# Side-chain replacements in a nanobody against a glutamate 5-kinase PUA domain

The target was the PUA domain of glutamate 5-kinase from Rippkaea orientalis. Its binding site comprised β-strands with adjoining loops and helices.

Target sequence: TGKLYLDSGAIRAICHQGKSLLAAGIIKVEGQFEASEAVQLCDETGQEMARGIVNYNSLEIDKIKGHHSDEISQILGYG

Starting nanobody (VHH) sequence: QVQLQESGGGLVQPGGSLRLSCAASGFTSGVIGESWVRQAPGEGREWVSYILVSTGRIYYADSVKGRFTIARDNVKNTLYLLMDSLKSDDTAVYYCARAHPLDDDDSVVYYFDVWGQGTQVTVSS

Backbone model:
Amino acid sequence: TGKLYLDSGAIRAICHQGKSLLAAGIIKVEGQFEASEAVQLCDETGQEMARGIVNYNSLEIDKIKGHHSDEISQILGYG
Amino acid sequence: QVQLQESGGGLVQPGGSLRLSCAASGFTSGVIGESWVRQAPGEGREWVSYILVSTGRIYYADSVKGRFTIARDNVKNTLYLLMDSLKSDDTAVYYCARAHPLDDDDSVVYYFDVWGQGTQVTVSS
Repeated sequence: TGKLYLDSGAIRAICHQGKSLLAAGIIKVEGQFEASEAVQLCDETGQEMARGIVNYNSLEIDKIKGHHSDEISQILGYG
Repeated sequence: QVQLQESGGGLVQPGGSLRLSCAASGFTSGVIGESWVRQAPGEGREWVSYILVSTGRIYYADSVKGRFTIARDNVKNTLYLLMDSLKSDDTAVYYCARAHPLDDDDSVVYYFDVWGQGTQVTVSS
């Protein structure tokens, strides 16, 4: 099962505020997975805080991690 | 909002069977994924099984493969976990959880954020 490591702001957003997980909050991608697969959502220490279903594959997330949402289409090459 | 309620837990002998149900109520724009999660006393959560709605793919933890079956009744909007060949190690509170579409097109992940209150399964001779 793949893993996404999240910064503290992202953890607060998903665990306490019910908000979207945005690329800007992703620190690290671990494992190989396709879009629509489930992955672990971990804090910086690697503790699983949630689990979710990704909209992008592991390579795409690795490219967009840490970037603002308005940069995603440019980074991935479509609009 | 969507609310989830588990039922069907109880006391059962080793080797026995149970069927857990998770009834969903409320309005939603759709369902991305549905899952069963269990937690034994003093232990972390274990993801037992989930269905990824878009692909129909089903996941089972190695600890339950071949013994548990996840199923969905679309008419009743109910998720099931059929548990066979139960062992003492299966003793836990079982929760259902769902991931739903968010209004935000920028979402990288739809996480499992809606949870039921849990149902106790106890396997004891």

All structures and effects on binding were computed rather than measured, and may be mistaken. Each round modified the template, meaning the best design up to that point. Residues were numbered sequentially along each chain, without an antibody numbering scheme.

## CDR3 along the target strand

Round 1 tested Tyr110→Asp, where the binder's tyrosine shared a backbone hydrogen bond with target Ile53 and lay against Asn55. The predicted verdict on binding was favorable, and the variant became the template. Aspartate kept the backbone bond but not the packing, suggesting that the ring was dispensable.

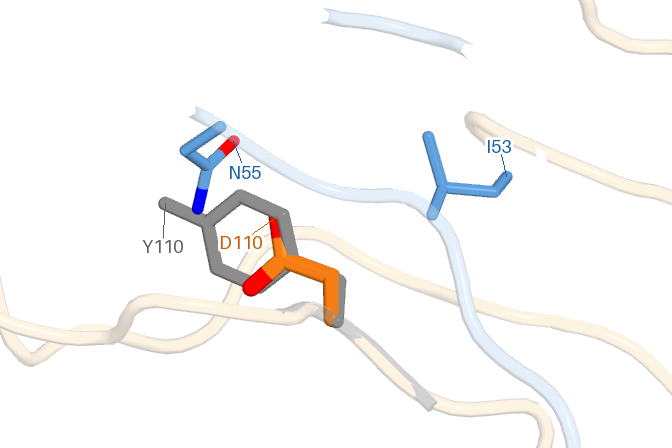
Tyr110→Asp beside target Ile53 and Asn55, with the old side chain gray, the new one orange and target residues blue. Throughout, dashed lines are the polar contacts of just the one model drawn; the text follows the consensus of the predictions, so the two can differ.

Round 2 applied Asp110→Val to the same residue, still backbone-paired with target Ile53. Contact with the target was predicted to weaken greatly. No reliable bound arrangement emerged; since valine generally suits strands, the loss of polarity or charge may have been responsible.

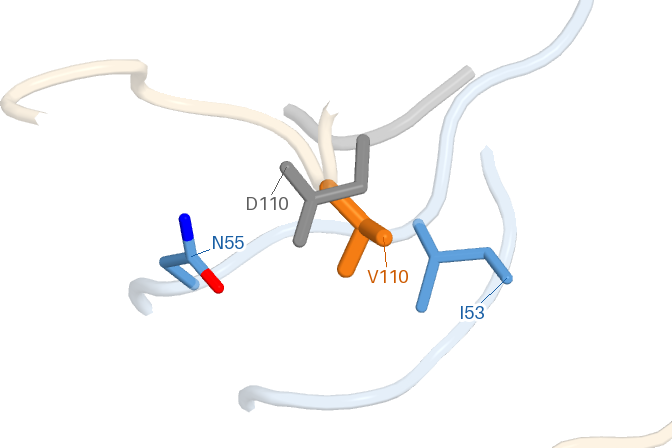
Asp110→Val beside target Ile53 and Asn55.

Round 3 combined Asp106→Ile, Ser107→Val and Asp110→Gly. Binder Asp106 had touched target Ser69, while the other two bonded through their backbones to target Asn55 and Ile53, respectively. The combination was a large setback for modelled binding. Ile106 reached target Tyr56 and Ile72, Gly110 kept its backbone bond, and Val107 entered the target pocket of Leu22, Ala23, Ile26 and Ile61, previously filled by binder Val108. The loop had apparently slipped in register, although no single replacement could be blamed.

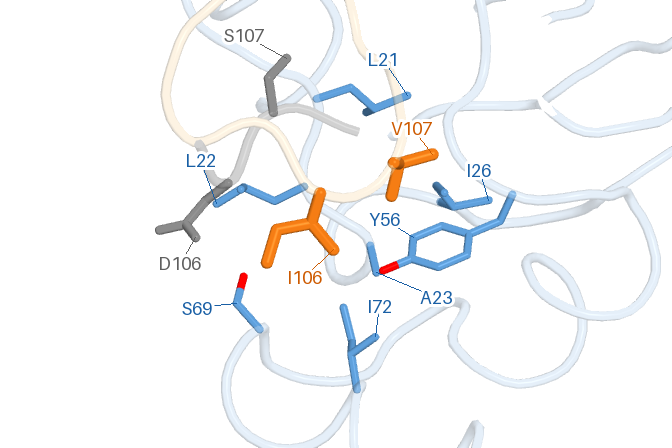
Ser107→Val and Asp106→Ile near target Leu22, Ile26, Tyr56 and Ile72, with the template overlaid on the new pose.

Round 4 introduced Tyr111→Ser. The tyrosine had rested against target Ile14 and Lys19 and hydrogen-bonded to the backbone of Gly18 and Lys19. In the model, the replacement rendered the binder less adherent. Serine scarcely reached these residues, probably leaving the hydrophobic Ile14 poorly covered.

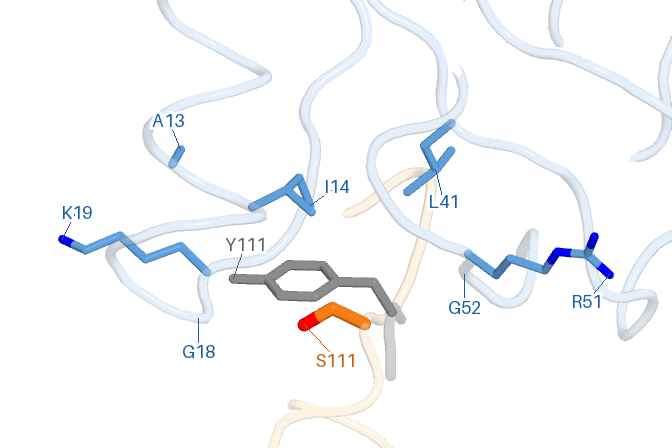
Tyr111→Ser near target Ile14, Gly18 and Lys19.

Round 5 tested Val108→Tyr. The valine had filled the pocket at target Ile26 and Ile61, with backbone bonds to Leu21 and Asn55. With tyrosine, the binder was expected to bind much less tightly. The ring met target Tyr56, Ile64 and Ile72 instead of Ile26 and Ile61, and the Leu21 bond disappeared, suggesting that it was too large for the pocket.

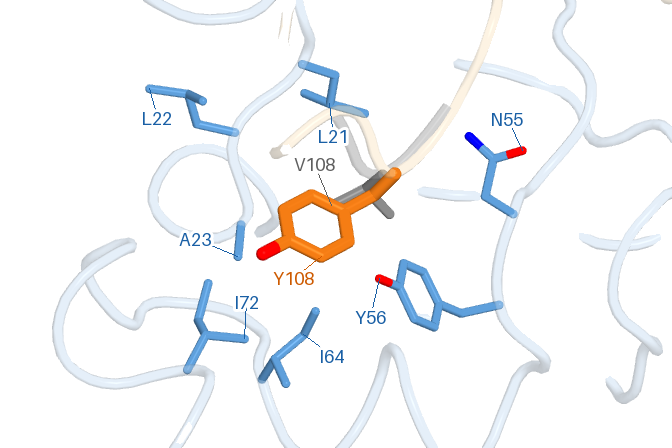
Val108→Tyr among target Leu22, Ala23, Tyr56, Ile64 and Ile72.

Round 6 made Val109→Leu, at a residue nestled against target Leu21, Leu41, Gly52 and Ile53. Of template and variant, the better predicted binder was the template. Leucine exchanged contact with target Ile53 for Val54; the shorter, β-branched valine may have fitted this strand more closely.

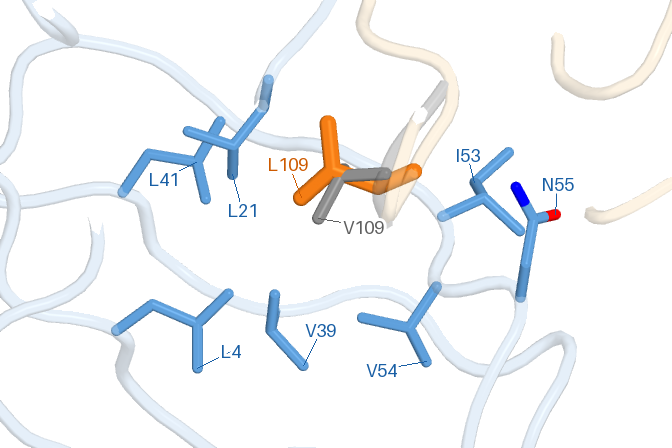
Val109→Leu among target Leu21, Leu41, Ile53 and Val54.

Round 7 examined Phe112→His. The phenylalanine had covered target Arg51, Gly52 and Ile53 and paired with the Arg51 backbone. The computed verdict was strongly unfavorable. The variant could not be placed with confidence, perhaps because a smaller, polar ring covered this stretch poorly.

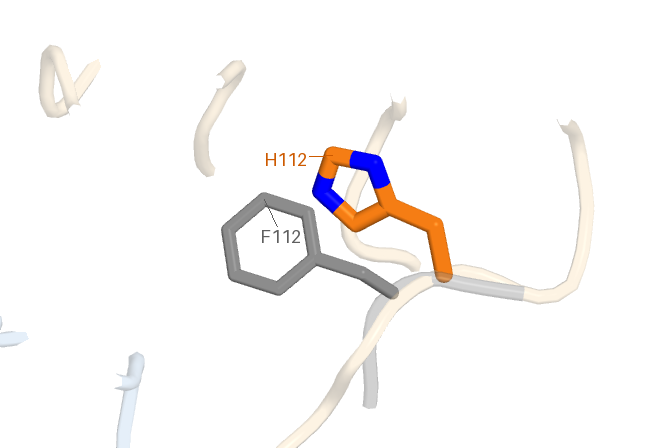
Phe112→His, with the template overlaid on the new pose.

Round 8 applied Ser107→Val alone, where the serine's backbone had bonded to target Asn55. Association was predicted to weaken. Valine kept that bond and touched target Ser20, but binder Arg57 lost its salt bridge to target Glu37. A hydroxyl may have been preferable beside Ser20, although the local contacts did not settle this.

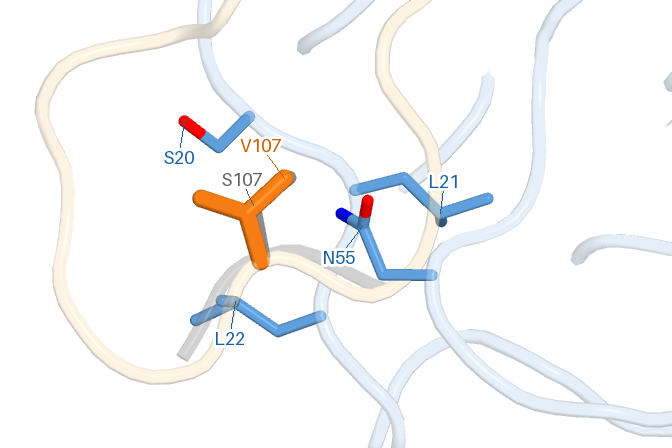
Ser107→Val beside target Ser20 and Asn55.

## CDR1 and CDR2 alongside CDR3

Round 9 introduced Gly33→Tyr in CDR1, where glycine had only grazed target Ile53. It was a major setback for predicted binding. Tyrosine lay against Ile53, but binder Ile32 lost that contact and binder Tyr50 left target Ala38. The added bulk probably displaced neighboring parts of the interface.

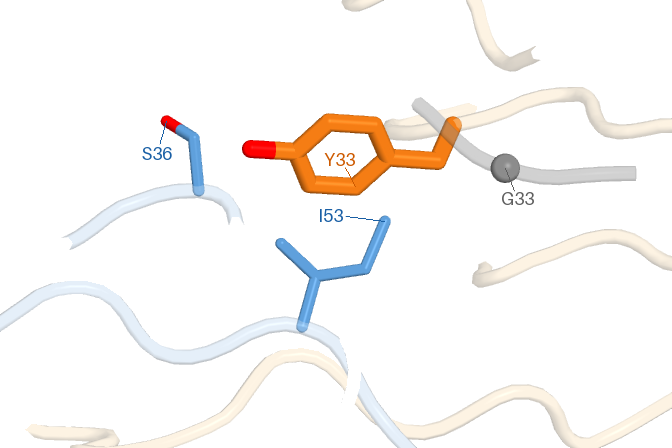
Gly33→Tyr near target Ser36 and Ile53.

Round 10 combined Ser54→Arg in CDR2 with Ser107→Thr and Tyr111→Ile. The original residues had, respectively, skimmed target Ser36, bonded to Asn55, and engaged Ile14, Gly18 and Lys19. Together the replacements rendered the modelled binder more adherent, and all were carried forward. Arg54 leaned on target Ser36, Thr107 added packing and a hydrogen bond to target Ser20, and Ile111 retained target Ile14. Individual contributions were not separable, but the tyrosine's hydrogen bonds appeared dispensable in this setting.

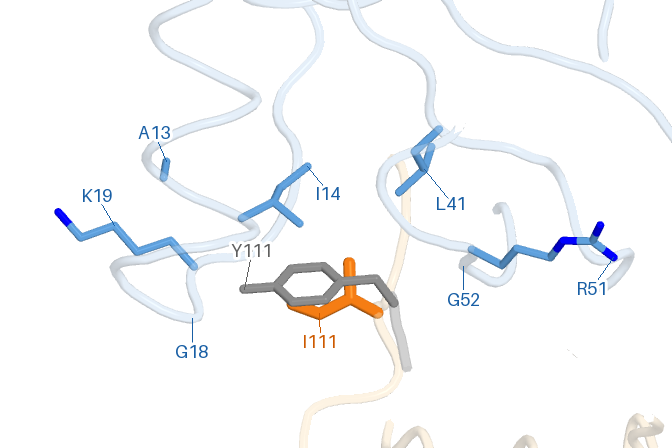
Tyr111→Ile near target Ile14, Gly18, Lys19 and Leu41.

Round 11 tested Ile32→Tyr, Tyr59→Thr and Val108→Tyr. Binder Ile32 had contacted target Ile53, binder Tyr59 had brushed target Thr1 and Arg51, and the valine had occupied its pocket. The variant was expected to bind less tightly. Tyr32 made only marginal contact, Thr59 made none consistently, and Tyr108 again missed target Ile26 and Ile61, reaching Ile64 and Leu76. This agreed with a pocket too small for tyrosine, though the other replacements may have contributed.

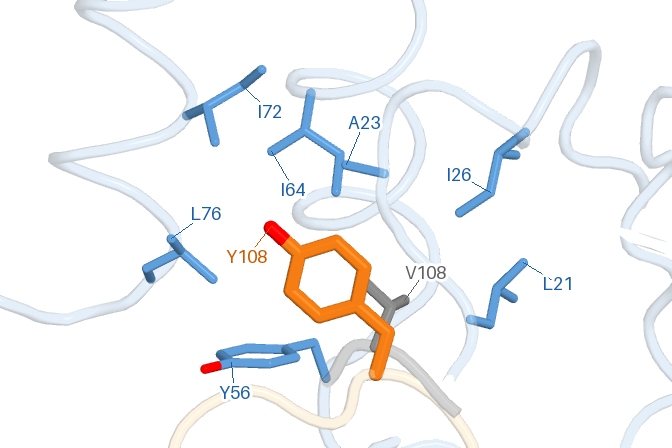
Val108→Tyr among target Ala23, Ile26, Tyr56, Ile64 and Leu76.

## The flanks of the CDR3 strand

Round 12 made Asp106→Tyr, at a residue lying against Ser69 in a target helix. Of the two designs, the better predicted binder was the variant, which became the template. Tyrosine touched the same serine, so the contacts did not explain the gain; a broader surface or one less charge in an acidic loop may have helped.

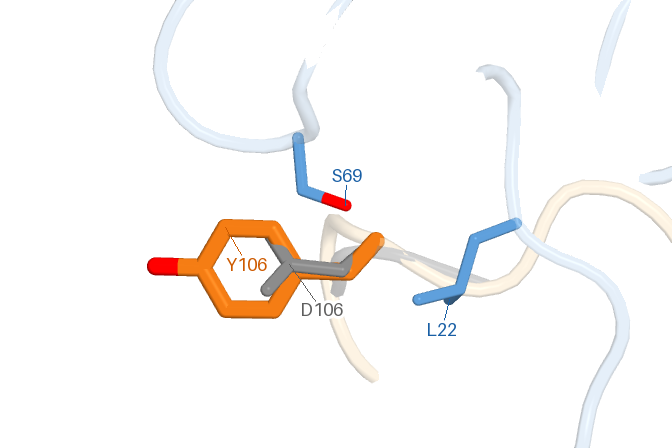
Asp106→Tyr near target Leu22 and Ser69.

Round 13 examined Ile111→Ser, where isoleucine now contacted target Ile14 and Leu41. The verdict on predicted binding was strongly unfavorable. No dependable complex was obtained. As in round 4, serine was probably too small and polar for this hydrophobic patch.

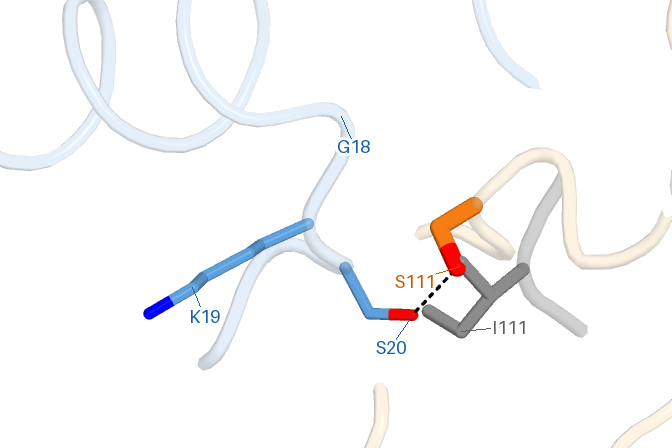
Ile111→Ser with target Gly18, Lys19 and Ser20, the template overlaid on the new pose.

Round 14 applied Thr55→His, Ile111→Gln and Phe112→Asp. The threonine had hardly reached target Ser36, whereas the isoleucine covered Ile14 and Leu41 and the phenylalanine spanned Arg51 to Ile53. Contact was predicted to weaken sharply. The model gave no trustworthy binding mode, plausibly because adjacent hydrophobic anchors had both become polar, although the effects were not isolated.

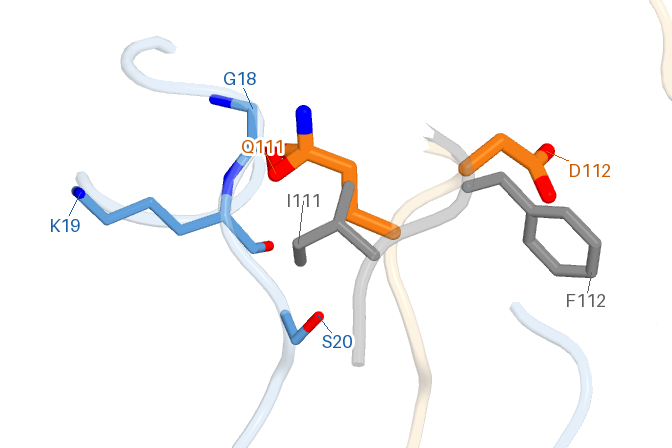
Ile111→Gln and Phe112→Asp with target Gly18, Lys19 and Ser20, the template overlaid on the new pose.

Round 15 introduced Thr107→Glu, where threonine had hydrogen-bonded to target Ser20 and, through its backbone, to Asn55. This was a setback for computed binding. Glutamate preserved both bonds, but binder Asp105 and Val108 lost contact with target Tyr56. A longer, charged side chain may have unsettled the already acidic loop.

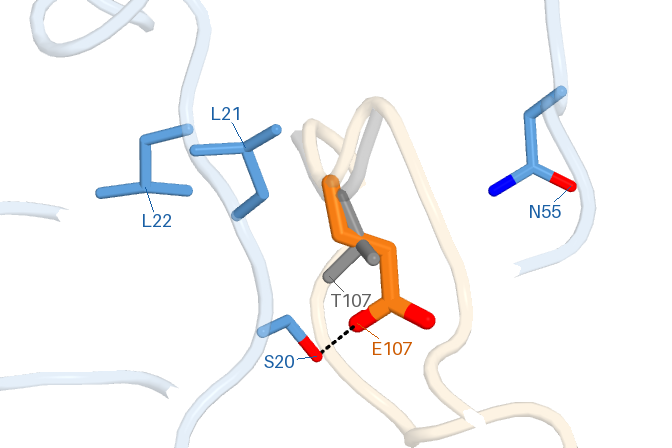
Thr107→Glu beside target Ser20, Leu22 and Asn55.

Round 16 tested Asp110→His, at a residue now bonded to target Asn55 as well as the Ile53 backbone. The replacement left the binder less adherent in the prediction. Histidine kept both bonds and pressed against Asn55, but binder Ile111 lost target Leu41 and binder Phe112 lost its backbone bond to target Arg51. Accommodating the ring may have shifted those neighbors.

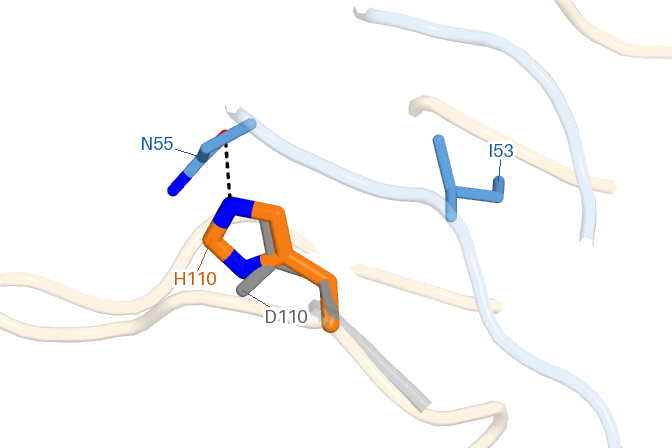
Asp110→His beside target Ile53 and Asn55.

## The CDR2 salt bridge and the CDR3 core

Round 17 made Arg57→His, where arginine had formed a salt bridge with target Glu37. Between template and variant, the template was predicted to bind better. Histidine had no persistent target contact, presumably being too short and too rarely charged to maintain the pairing.

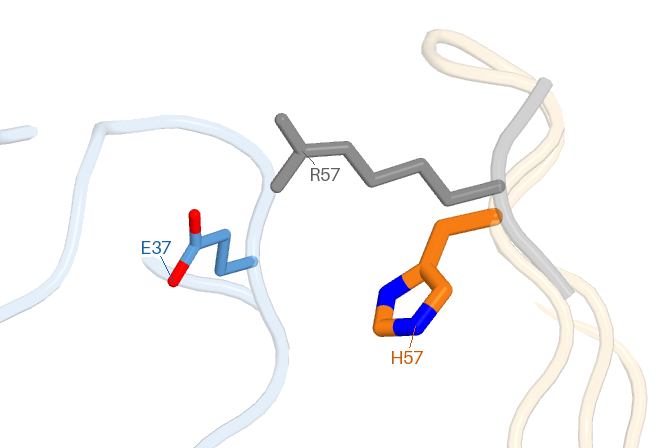
Arg57→His near target Glu37.

Round 18 combined Tyr106→Val, Val108→Thr and Val109→Gln. The tyrosine had touched target Ser69, while the valines sat against target Ile26 and Ile61, and Leu21 and Leu41, respectively. The predicted verdict was markedly unfavorable. No credible placement resulted. Burying polar groups in place of the valines was a likely cost, but none of these replacements was tested alone.

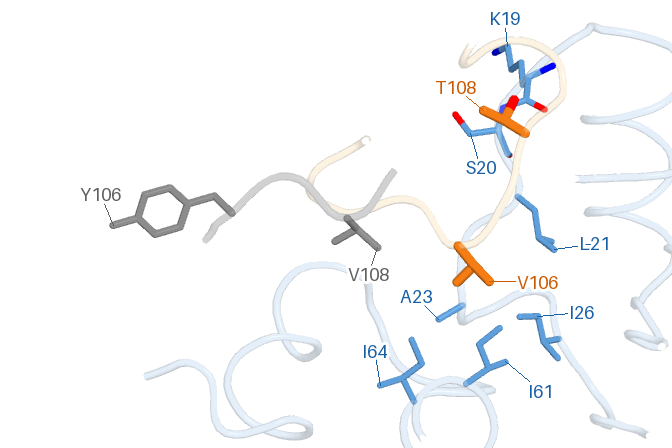
Val108→Thr and Tyr106→Val with target Leu21, Ala23, Ile26 and Ile61, the template overlaid on the new pose.

Round 19 applied Ala99→Glu, Val108→Thr and Ile111→Ser. The alanine had lightly touched target Ile53, the valine had filled its pocket, and the isoleucine had covered target Ile14 and Leu41. Binding was expected to weaken greatly. The binder's position was left unresolved. Ile111→Ser alone had behaved similarly in round 13 and could have accounted for the result.

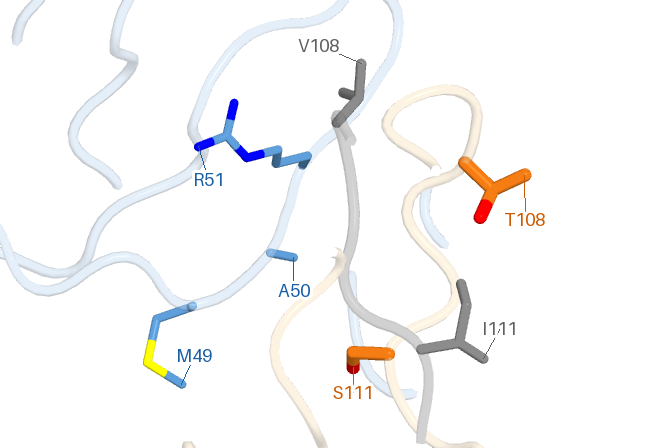
Val108→Thr and Ile111→Ser with target Met49, Ala50 and Arg51, the template overlaid on the new pose.

## The interface as a whole

The best design was the round 12 variant, predicted to bind far better than the start. It carried Ser54→Arg, Asp106→Tyr, Ser107→Thr, Tyr110→Asp and Tyr111→Ile, and its interface was modelled with confidence.

Final sequence: QVQLQESGGGLVQPGGSLRLSCAASGFTSGVIGESWVRQAPGEGREWVSYILVRTGRIYYADSVKGRFTIARDNVKNTLYLLMDSLKSDDTAVYYCARAHPLDDDYTVVDIFDVWGQGTQVTVSS

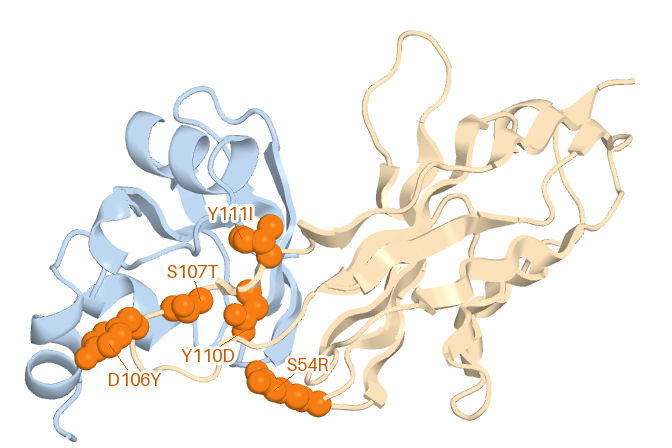
The final complex, with the target pale blue, the binder pale orange and side chains differing from the start as orange spheres.

The predictions favored a CDR3 whose backbone paired with target Leu21, Arg51, Ile53 and Asn55, anchored by well-fitted hydrophobic side chains. These were compact valines at binder positions 108 and 109, a substantial nonpolar residue such as isoleucine at 111, and phenylalanine at 112. Around this core they favored tyrosine at 106, a small hydroxyl-bearing residue at 107, aspartate at 110, and arginine at 57 opposite target Glu37.

The predictions disfavored extra bulk at binder positions 33, 108 and 109, polar replacements of the anchors at 111 and 112, and loss of the salt bridge. New contacts generally brought no predicted benefit when they came at the expense of backbone pairing or pocket filling.